# Reshaping a minibinder against a DUF86 protein

The binder covers a mostly helical face of a DUF86 domain-containing protein from Propionibacteriales. Nonpolar side chains fill the middle of this surface, with charged ones around the rim. The 73-residue minibinder lays two helices across it, and an acidic loop follows the first.

Target sequence: MKERVAKDLLHMAAWFELAEGIVAGGGQEAYLADRIMCEASDGILMKLGEAAGRLRRSGVDVPEGVELRIAVAMRNALIHGYDVIDRDAVWETLKVNLPQWQRLLAPRIVEARRVLG

Starting binder sequence: SFADPYARFQRSLDLLIRLFIAMVEDAADDDDDDDDEEERPRSFSKVERFFQRMLRRIIERFERLQEEAAAAA

Structure prediction before any mutation:
């Protein structure tokens, strides 16, 4: 595993863990009502999309089901500001997609920690 | 509980601090990939602005909840 790929994977691991904390904080209704949590998750998703973009450009294979293209698309939607942010779609990404990608990437994240440790 | 302004403040601040540390580490790694650090990285400026905005909102919510608690007493 290249050192740059390992760095990107560890950054993604940090974003997954932070997002898990937000999702655990009280469910969808509580999340949608909390401007601070919404802005925090926007930041997390923008950073996740940046790391996913770097991984895509590196050409590294990821497990089927890890949708790097979706992570990049979510970041772009959050940054550009021409579209109304679909907060239900953001919640679905945080609640469903991120935990799935975290589980699928877990073996590679363990390897990345060894490479950089 | 979630009704306790101090508990909400501490939880939100913990999240922001951990998020800030992770963002700073990510920004430092991006600079290592660029051409020899010829210019100030724009990602640090974005991370700083994000942190300042979030910190302001956390403090403003805390102050508002403290005022509401004082008015209810």
């Amino acid at each position: 595993m290249k050192e740059r790929v390992a760095k990107d994977l560890l950054h993604m691991a940090a974003w997954f863990e932070l997002a898990e904390g937000i999702v655990a904080g009280g469910g969808q209704e509580a999340y949608l009502a909390d401007r601070i949590m919404c802005e925090a998750s926007d930041g997390i998703l923008m950073k996740l999309g940046e790391a996913a973009g770097r991984l895509r450009r590196s050409g590294v294979d990821v497990p089927e089901g890890v949708e790097l293209r979706i992570a990049v698309a979510m970041r772009n939607a959050l940054i550009h500001g021409y579209d109304v942010i679909d907060r239900d779609a953001v919640w679905e990404t945080l609640k469903v997609n991120l935990p799935q990608w975290q589980r699928l990437l877990a073996p590679r994240i363990v390897e990345a920690r060894r490479v950089l440790g | 509980s979630f009704a306790d302004p101090y508990a909400r403040f501490q939880r939100s601040l913990d999240l922001l601090i951990r998020l800030f540390i992770a963002m700073v580490e990510d920004a430092a790694d991006d600079d290592d990939d660029d051409d020899d650090e010829e210019e100030r990285p724009r990602s640090f400026s974005k991370v700083e602005r994000f942190f300042q905005r979030m910190l302001r909102r956390i403090i403003e919510r805390f102050e508002r909840l403290q005022e509401e608690a004082a008015a209810a007493a």

All structures and outcomes here are model predictions, and experiments might show something different. Each step makes several swaps in the binder and is compared with the reference, the best design so far.

## Step 1: R11Q + R53V + R57Y

Binder R11 hydrogen-bonds to the backbone of target G21. R53 and R57 form salt bridges with target E39, and R57 also lies against I36, near the like-charged R35. Should this be considered a gain-of-binding variant?

No, predicted binding falls sharply. Y57 hydrogen-bonds to target R35 and rests on R35, I36 and E39, but Q11 and V53 make no steady contact. Losing the backbone bond and both salt bridges may outweigh what tyrosine adds.

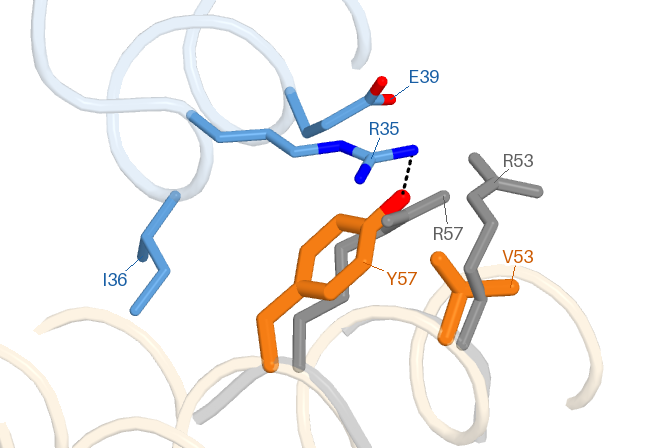
R57Y and R53V near target R35, I36 and E39, with old side chains gray, new ones orange and target residues blue. Each close-up shows one of several predicted models, with close polar atoms joined by dashes; the text goes by what most predictions agree on, which may be fewer bonds.

## Step 2: R8N + S12F + R53K

Binder R8 grazes target D34, S12 grazes I36 and M37, and R53 pairs with E39. Is predicted binding lower or higher after these swaps?

Much lower, and the model cannot place the binder reliably. Phenylalanine might crowd the space serine occupies, but there are no dependable contacts to confirm this.

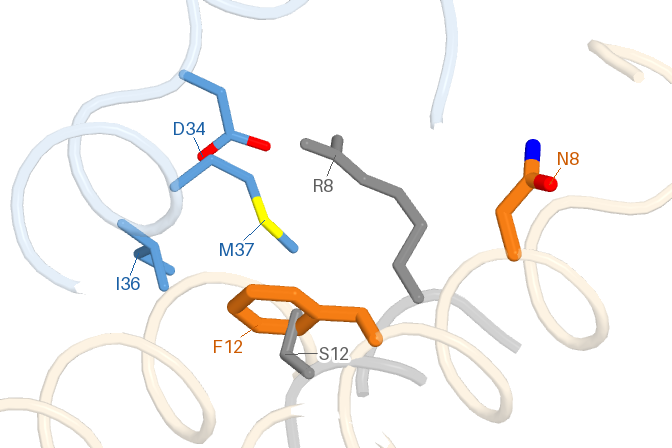
S12F and R8N beside target D34, I36 and M37.

## Step 3: D26W + R61Y

Binder D26 rests on target H11, W15 and K47 and forms salt bridges with K47 and R54, close to the acidic E50. R61 pairs with target D34 and touches I36. Is the predicted verdict tighter, looser or the same?

Looser. W26 spreads over target H11, W15, K47, E50, A51 and R54 and hydrogen-bonds to E50, while Y61 only brushes I36. Broader coverage apparently fails to offset the combined loss of charge pairs and packing at 61.

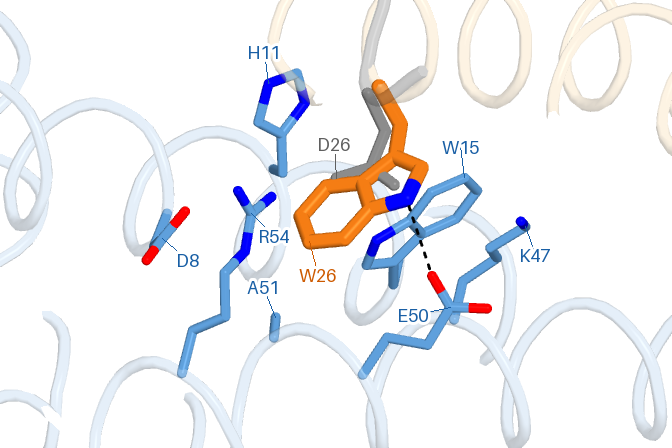
D26W among target H11, W15, K47, E50 and R54.

## Step 4: D26E + R57A

Binder D26 bridges to target K47 and R54, while R57 bridges to E39 and leans on I36. How would these swaps change the modelled interaction?

They likely wouldn't change it. E26 keeps its salt bridges, and A57 still touches target I36. The bridge from 57 seems dispensable, perhaps because removing arginine also relieves repulsion from target R35.

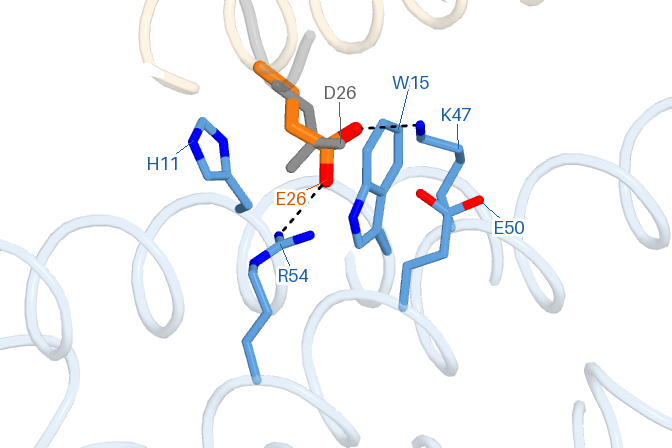
D26E with target H11, W15, K47, E50 and R54.

## Step 5: R8Y + L15I + R53N

Binder R8 lightly touches target D34, L15 sits against I22 and M37, and R53 pairs with E39. What is the predicted consequence for binding?

Greatly reduced binding, with no trustworthy arrangement of the complex. Asparagine cannot form a salt bridge, and isoleucine branches close to the helix backbone, but the cause remains unresolved.

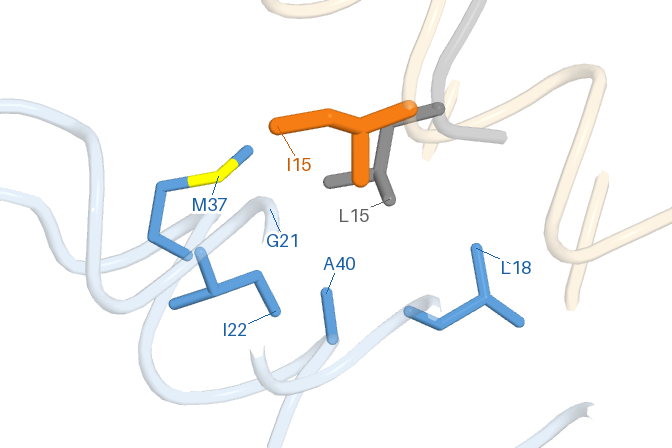
L15I near target L18, I22, M37 and A40.

## Step 6: L19I + A22L

Binder L19 contacts target W15 and A40, and A22 also touches W15. Do these swaps impair predicted binding?

No, it is preserved. I19 adds target I44 and L22 adds A14 and L18, while binder D26 trades its packing on W15 for a hydrogen bond to H11. The extra nonpolar contact brings no clear gain, so the starting design remains the reference.

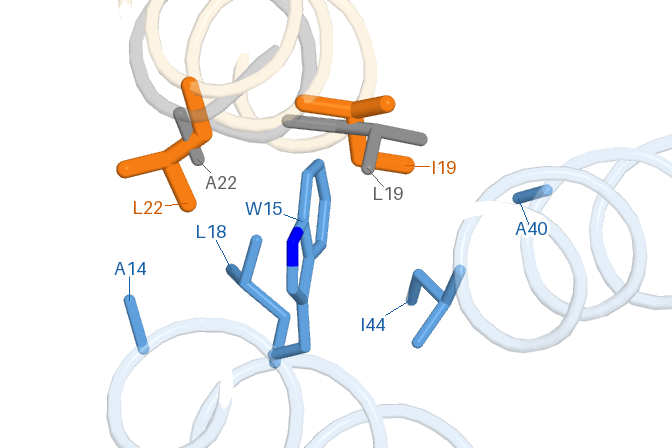
L19I and A22L against target A14, W15, L18, A40 and I44.

## Step 7: L15F + R57L

Binder L15 rests on target I22 and M37. R57 touches I36 and pairs with E39, but lies near the positive R35. Does this count as a gain-of-binding variant?

Yes, it is predicted to gain binding. F15 reaches target L18 as well as I22 and M37, and L57 lies along R35, I36 and E39, although binder L19 loses touch with W15. The ring probably fills the nonpolar patch better, while leucine packs without repelling R35. Both swaps carry forward into the new reference.

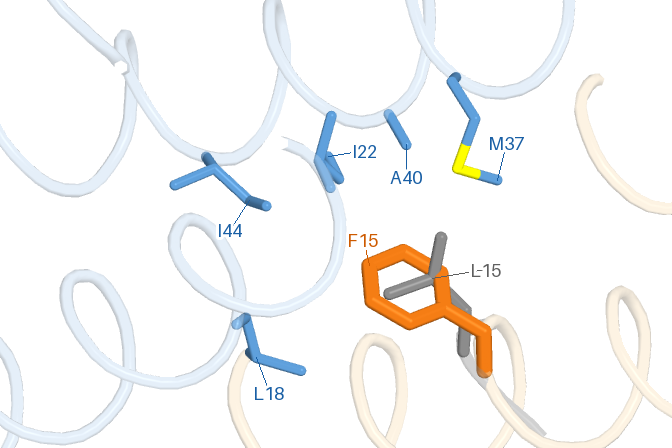
L15F beside target L18, I22, M37, A40 and I44.

## Step 8: F15L + D32N

Binder F15 covers target L18, I22 and M37, while D32 in the loop has no lasting contact. Does predicted binding go lower or higher?

Lower. L15 touches target A40 but gives up L18, N32 just skims K7, and binder F50 loses contact with E39. This suggests that phenylalanine matters at 15, though the loop swap could contribute.

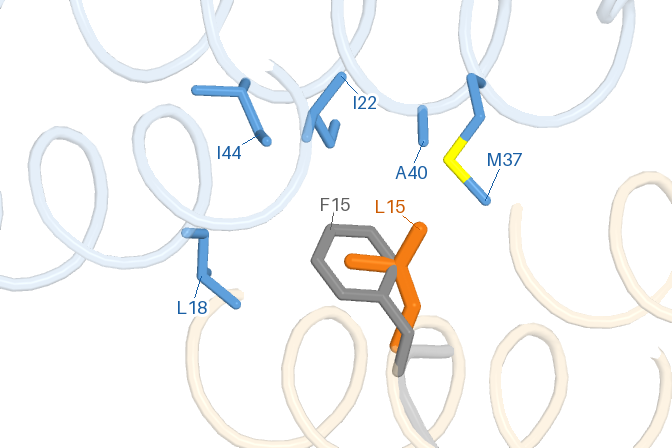
F15L near target L18, I22, M37, A40 and I44.

## Step 9: D26A + I58L

Binder D26 pairs with target K47 and R54 near E50, and I58 rests on I36. Tighter, looser or the same in the model?

About the same, so the reference stays. A26 keeps target H11 and W15, L58 keeps I36, and binder L16 now touches I36 too. The salt bridges from 26 may be worth little overall, since the acid also sits near target E50.

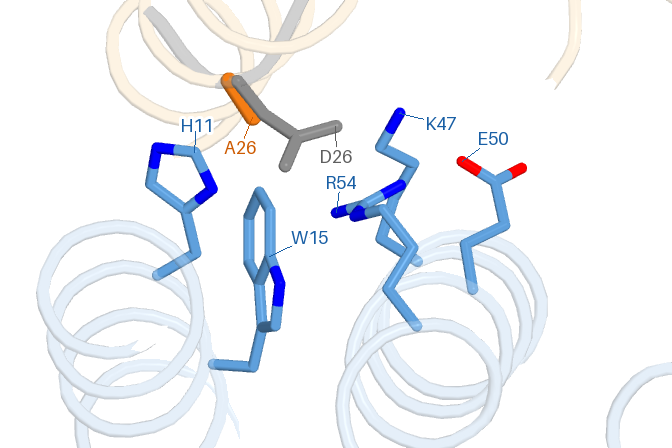
D26A with target H11, W15, K47, E50 and R54.

## Step 10: L19K + D26P + D29E

Binder L19 contacts target A40 and I44, and D26 lies against H11, W15 and K47. D29 touches target K7 and hydrogen-bonds to H11 and, through its backbone, R4. What would these swaps do to the predicted interaction?

They would weaken it greatly, leaving the binder's position uncertain. Lysine brings charge to a nonpolar patch and proline tends to break helices, so either is a plausible cause.

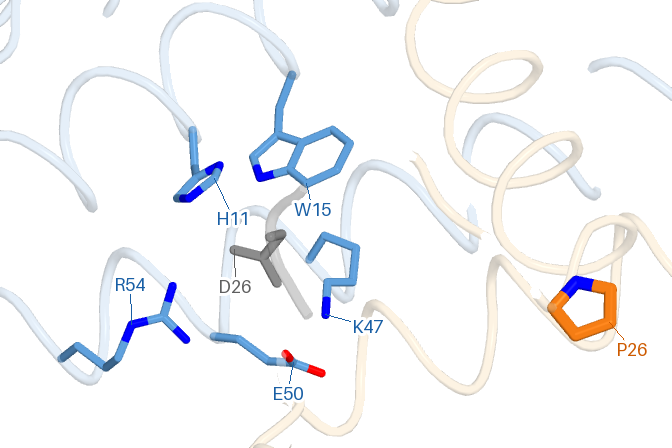
D26P laid onto the reference's pose, near target H11, W15, K47, E50 and R54.

## Step 11: F50Q + M54L + R61F

On the binder's second helix, F50 covers target E39 and G43, M54 spans I36, E39 and A40, and R61 touches I36. What follows for predicted binding?

It is much reduced. Q50 hydrogen-bonds to the backbone of target E39 but leaves G43, L54 loses I36, and F61 retains it. Binder K46 also nears the like-charged target R75. Thinner packing is a likely cause, as glycine leaves room that a large ring can fill.

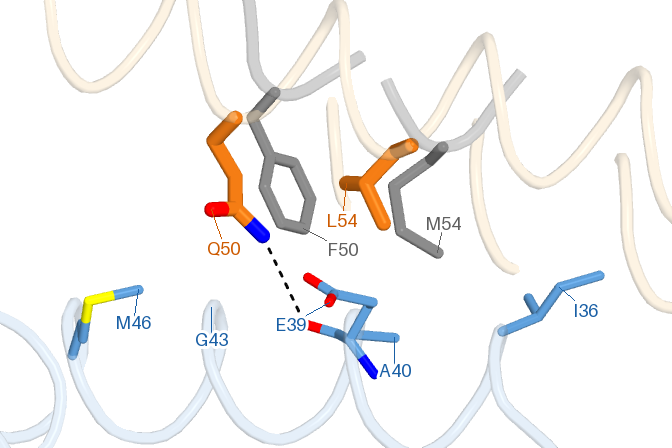
M54L and F50Q opposite target I36, E39, A40 and G43.

## Step 12: F15M + D29E

Binder F15 contacts target L18, I22 and M37, while D29 hydrogen-bonds to R4 and H11 and touches K7. Is modelled binding impaired?

Yes, severely. M15 misses target L18, and E29 loses the hydrogen bonds, only grazing K7 and H11. Small gains by binder S12 and D26 do not compensate. Both the ring and the shorter acid may fit better, though their effects cannot be separated.

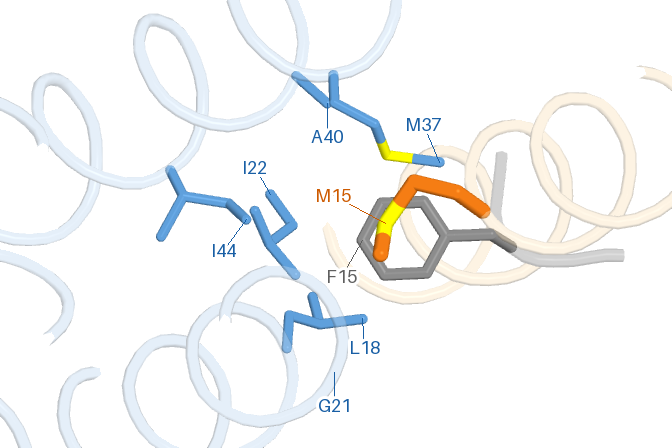
F15M near target L18, I22, M37, A40 and I44.

## Step 13: A22Y + E25S + D33E

Binder A22 touches target W15, E25 skims H11, and D33 has no stable partner. Should this variant be expected to gain binding?

No, the predicted loss is large. Y22 lies on target A14, W15 and L18 and hydrogen-bonds to E17, S25 still skims H11, and E33 reaches R4. These added contacts do not explain the decline.

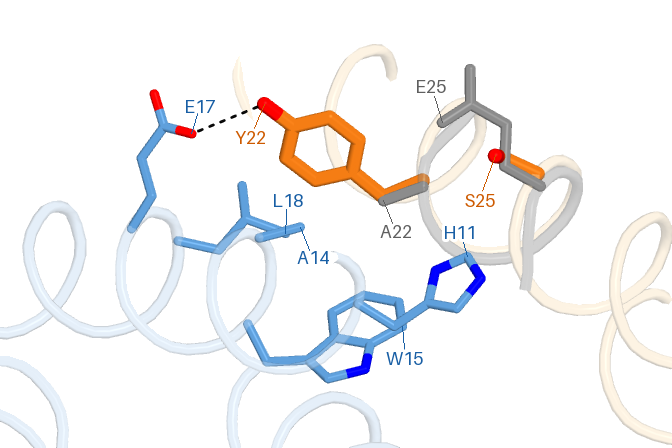
A22Y and E25S beside target H11, A14, W15, E17 and L18.

## Step 14: F15L + D26A + D30S

Binder F15 rests on target L18, I22 and M37, D26 pairs with K47 and R54, and D30 pairs with R4. Is binding predicted to be lower or higher?

Lower. L15 loses target L18, A26 keeps only H11, S30 scarcely reaches R4, and binder F50 leaves E39. Since D26A is tolerated in step 9, the swaps at 15 and 30 are the likelier causes.

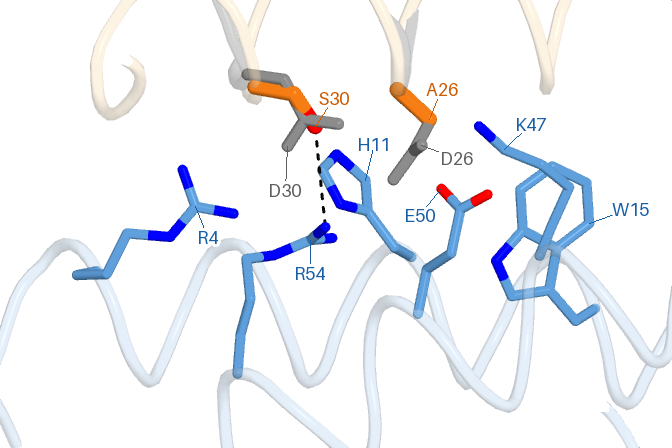
D26A and D30S near target R4, H11, W15, K47 and R54.

## Step 15: A22I + R53I

Binder A22 sits against target W15, and R53 pairs with E39 near the positive R35. Does the model call this tighter, looser or the same?

Far looser, with no dependable placement of the binder. Isoleucine might fit poorly at 22, and at 53 it removes the positive charge, a loss shared with steps 1 and 5.

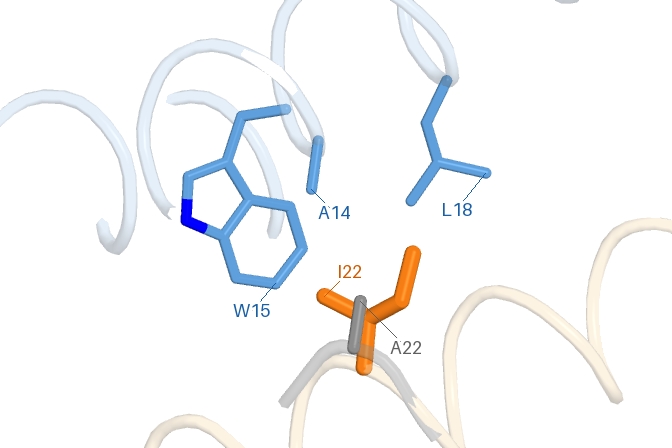
A22I beside target A14, W15 and L18.

## Step 16: D30N + R49A + R53K

Binder D30 forms a salt bridge with target R4, R49 has no steady partner, and R53 pairs with E39 near R35. How would these swaps alter the predicted interaction?

They would strengthen it, and all are kept. N30 hydrogen-bonds to target R4 and R54 and rests on R54, while A49 stays out of contact. K53 keeps the E39 bridge without the close approach to R35, and binder L19 gains target L18. A neutral amide may suit a rim of mixed charge, though no swap is tested alone. Lysine's acceptance here points toward R8N or S12F as the trouble in step 2.

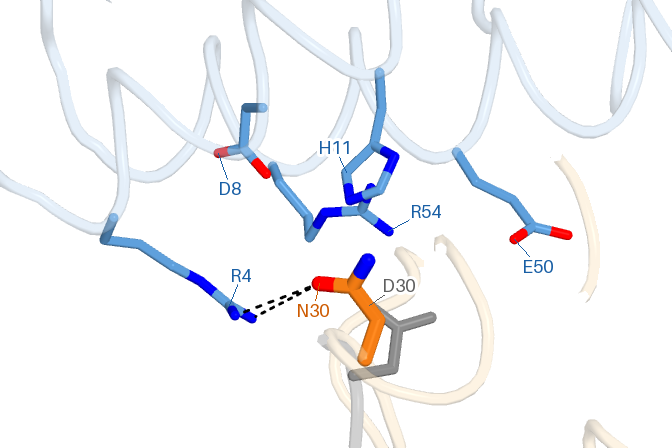
D30N among target R4, D8, H11, E50 and R54.

## The resulting design

The best design carries L15F + D30N + R49A + R53K + R57L. It is predicted to bind better than the start, with a confidently modelled interface.

Final binder sequence: SFADPYARFQRSLDFLIRLFIAMVEDAADNDDDDDDEEERPRSFSKVEAFFQKMLRLIIERFERLQEEAAAAA

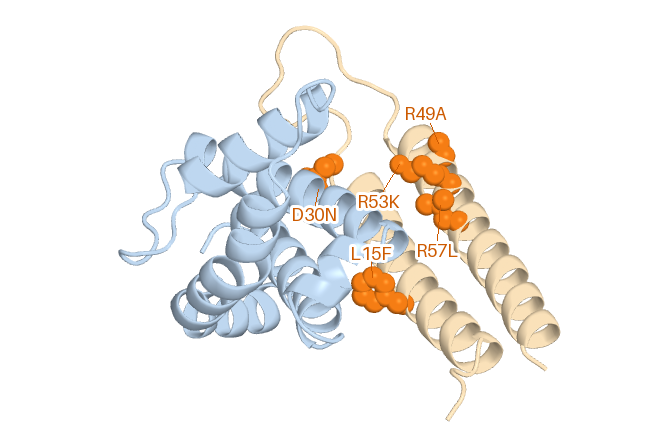
The whole final complex, with the target pale blue, the binder pale orange and side chains that differ from the start as orange spheres.

## What this target wants

The predictions favor a nonpolar core. Phenylalanine at binder 15 covers target L18, I22 and M37, an aliphatic residue at 19 meets A40 and I44, and M23, never varied, lies on W15, G43 and K47. On the second helix, F50 and M54 cover the area around target E39, A40 and G43, while leucine at 57 and isoleucine or leucine at 58 meet I36.

At the rim, they favor a positive residue at binder 53 for target E39, aspartate at 29 for H11, and asparagine at 30 for R4 and R54. Binder 26 tolerates glutamate or alanine, and 22 needs nothing larger than alanine.

Because swaps come in groups, the cautions are inferences. The predictions argue against replacing the ring at binder 15, neutralizing 53, lengthening 29, putting charge at 19 or proline at 26, and adding bulky aromatics at 12, 22 or 26. More contact does not by itself mean better predicted binding.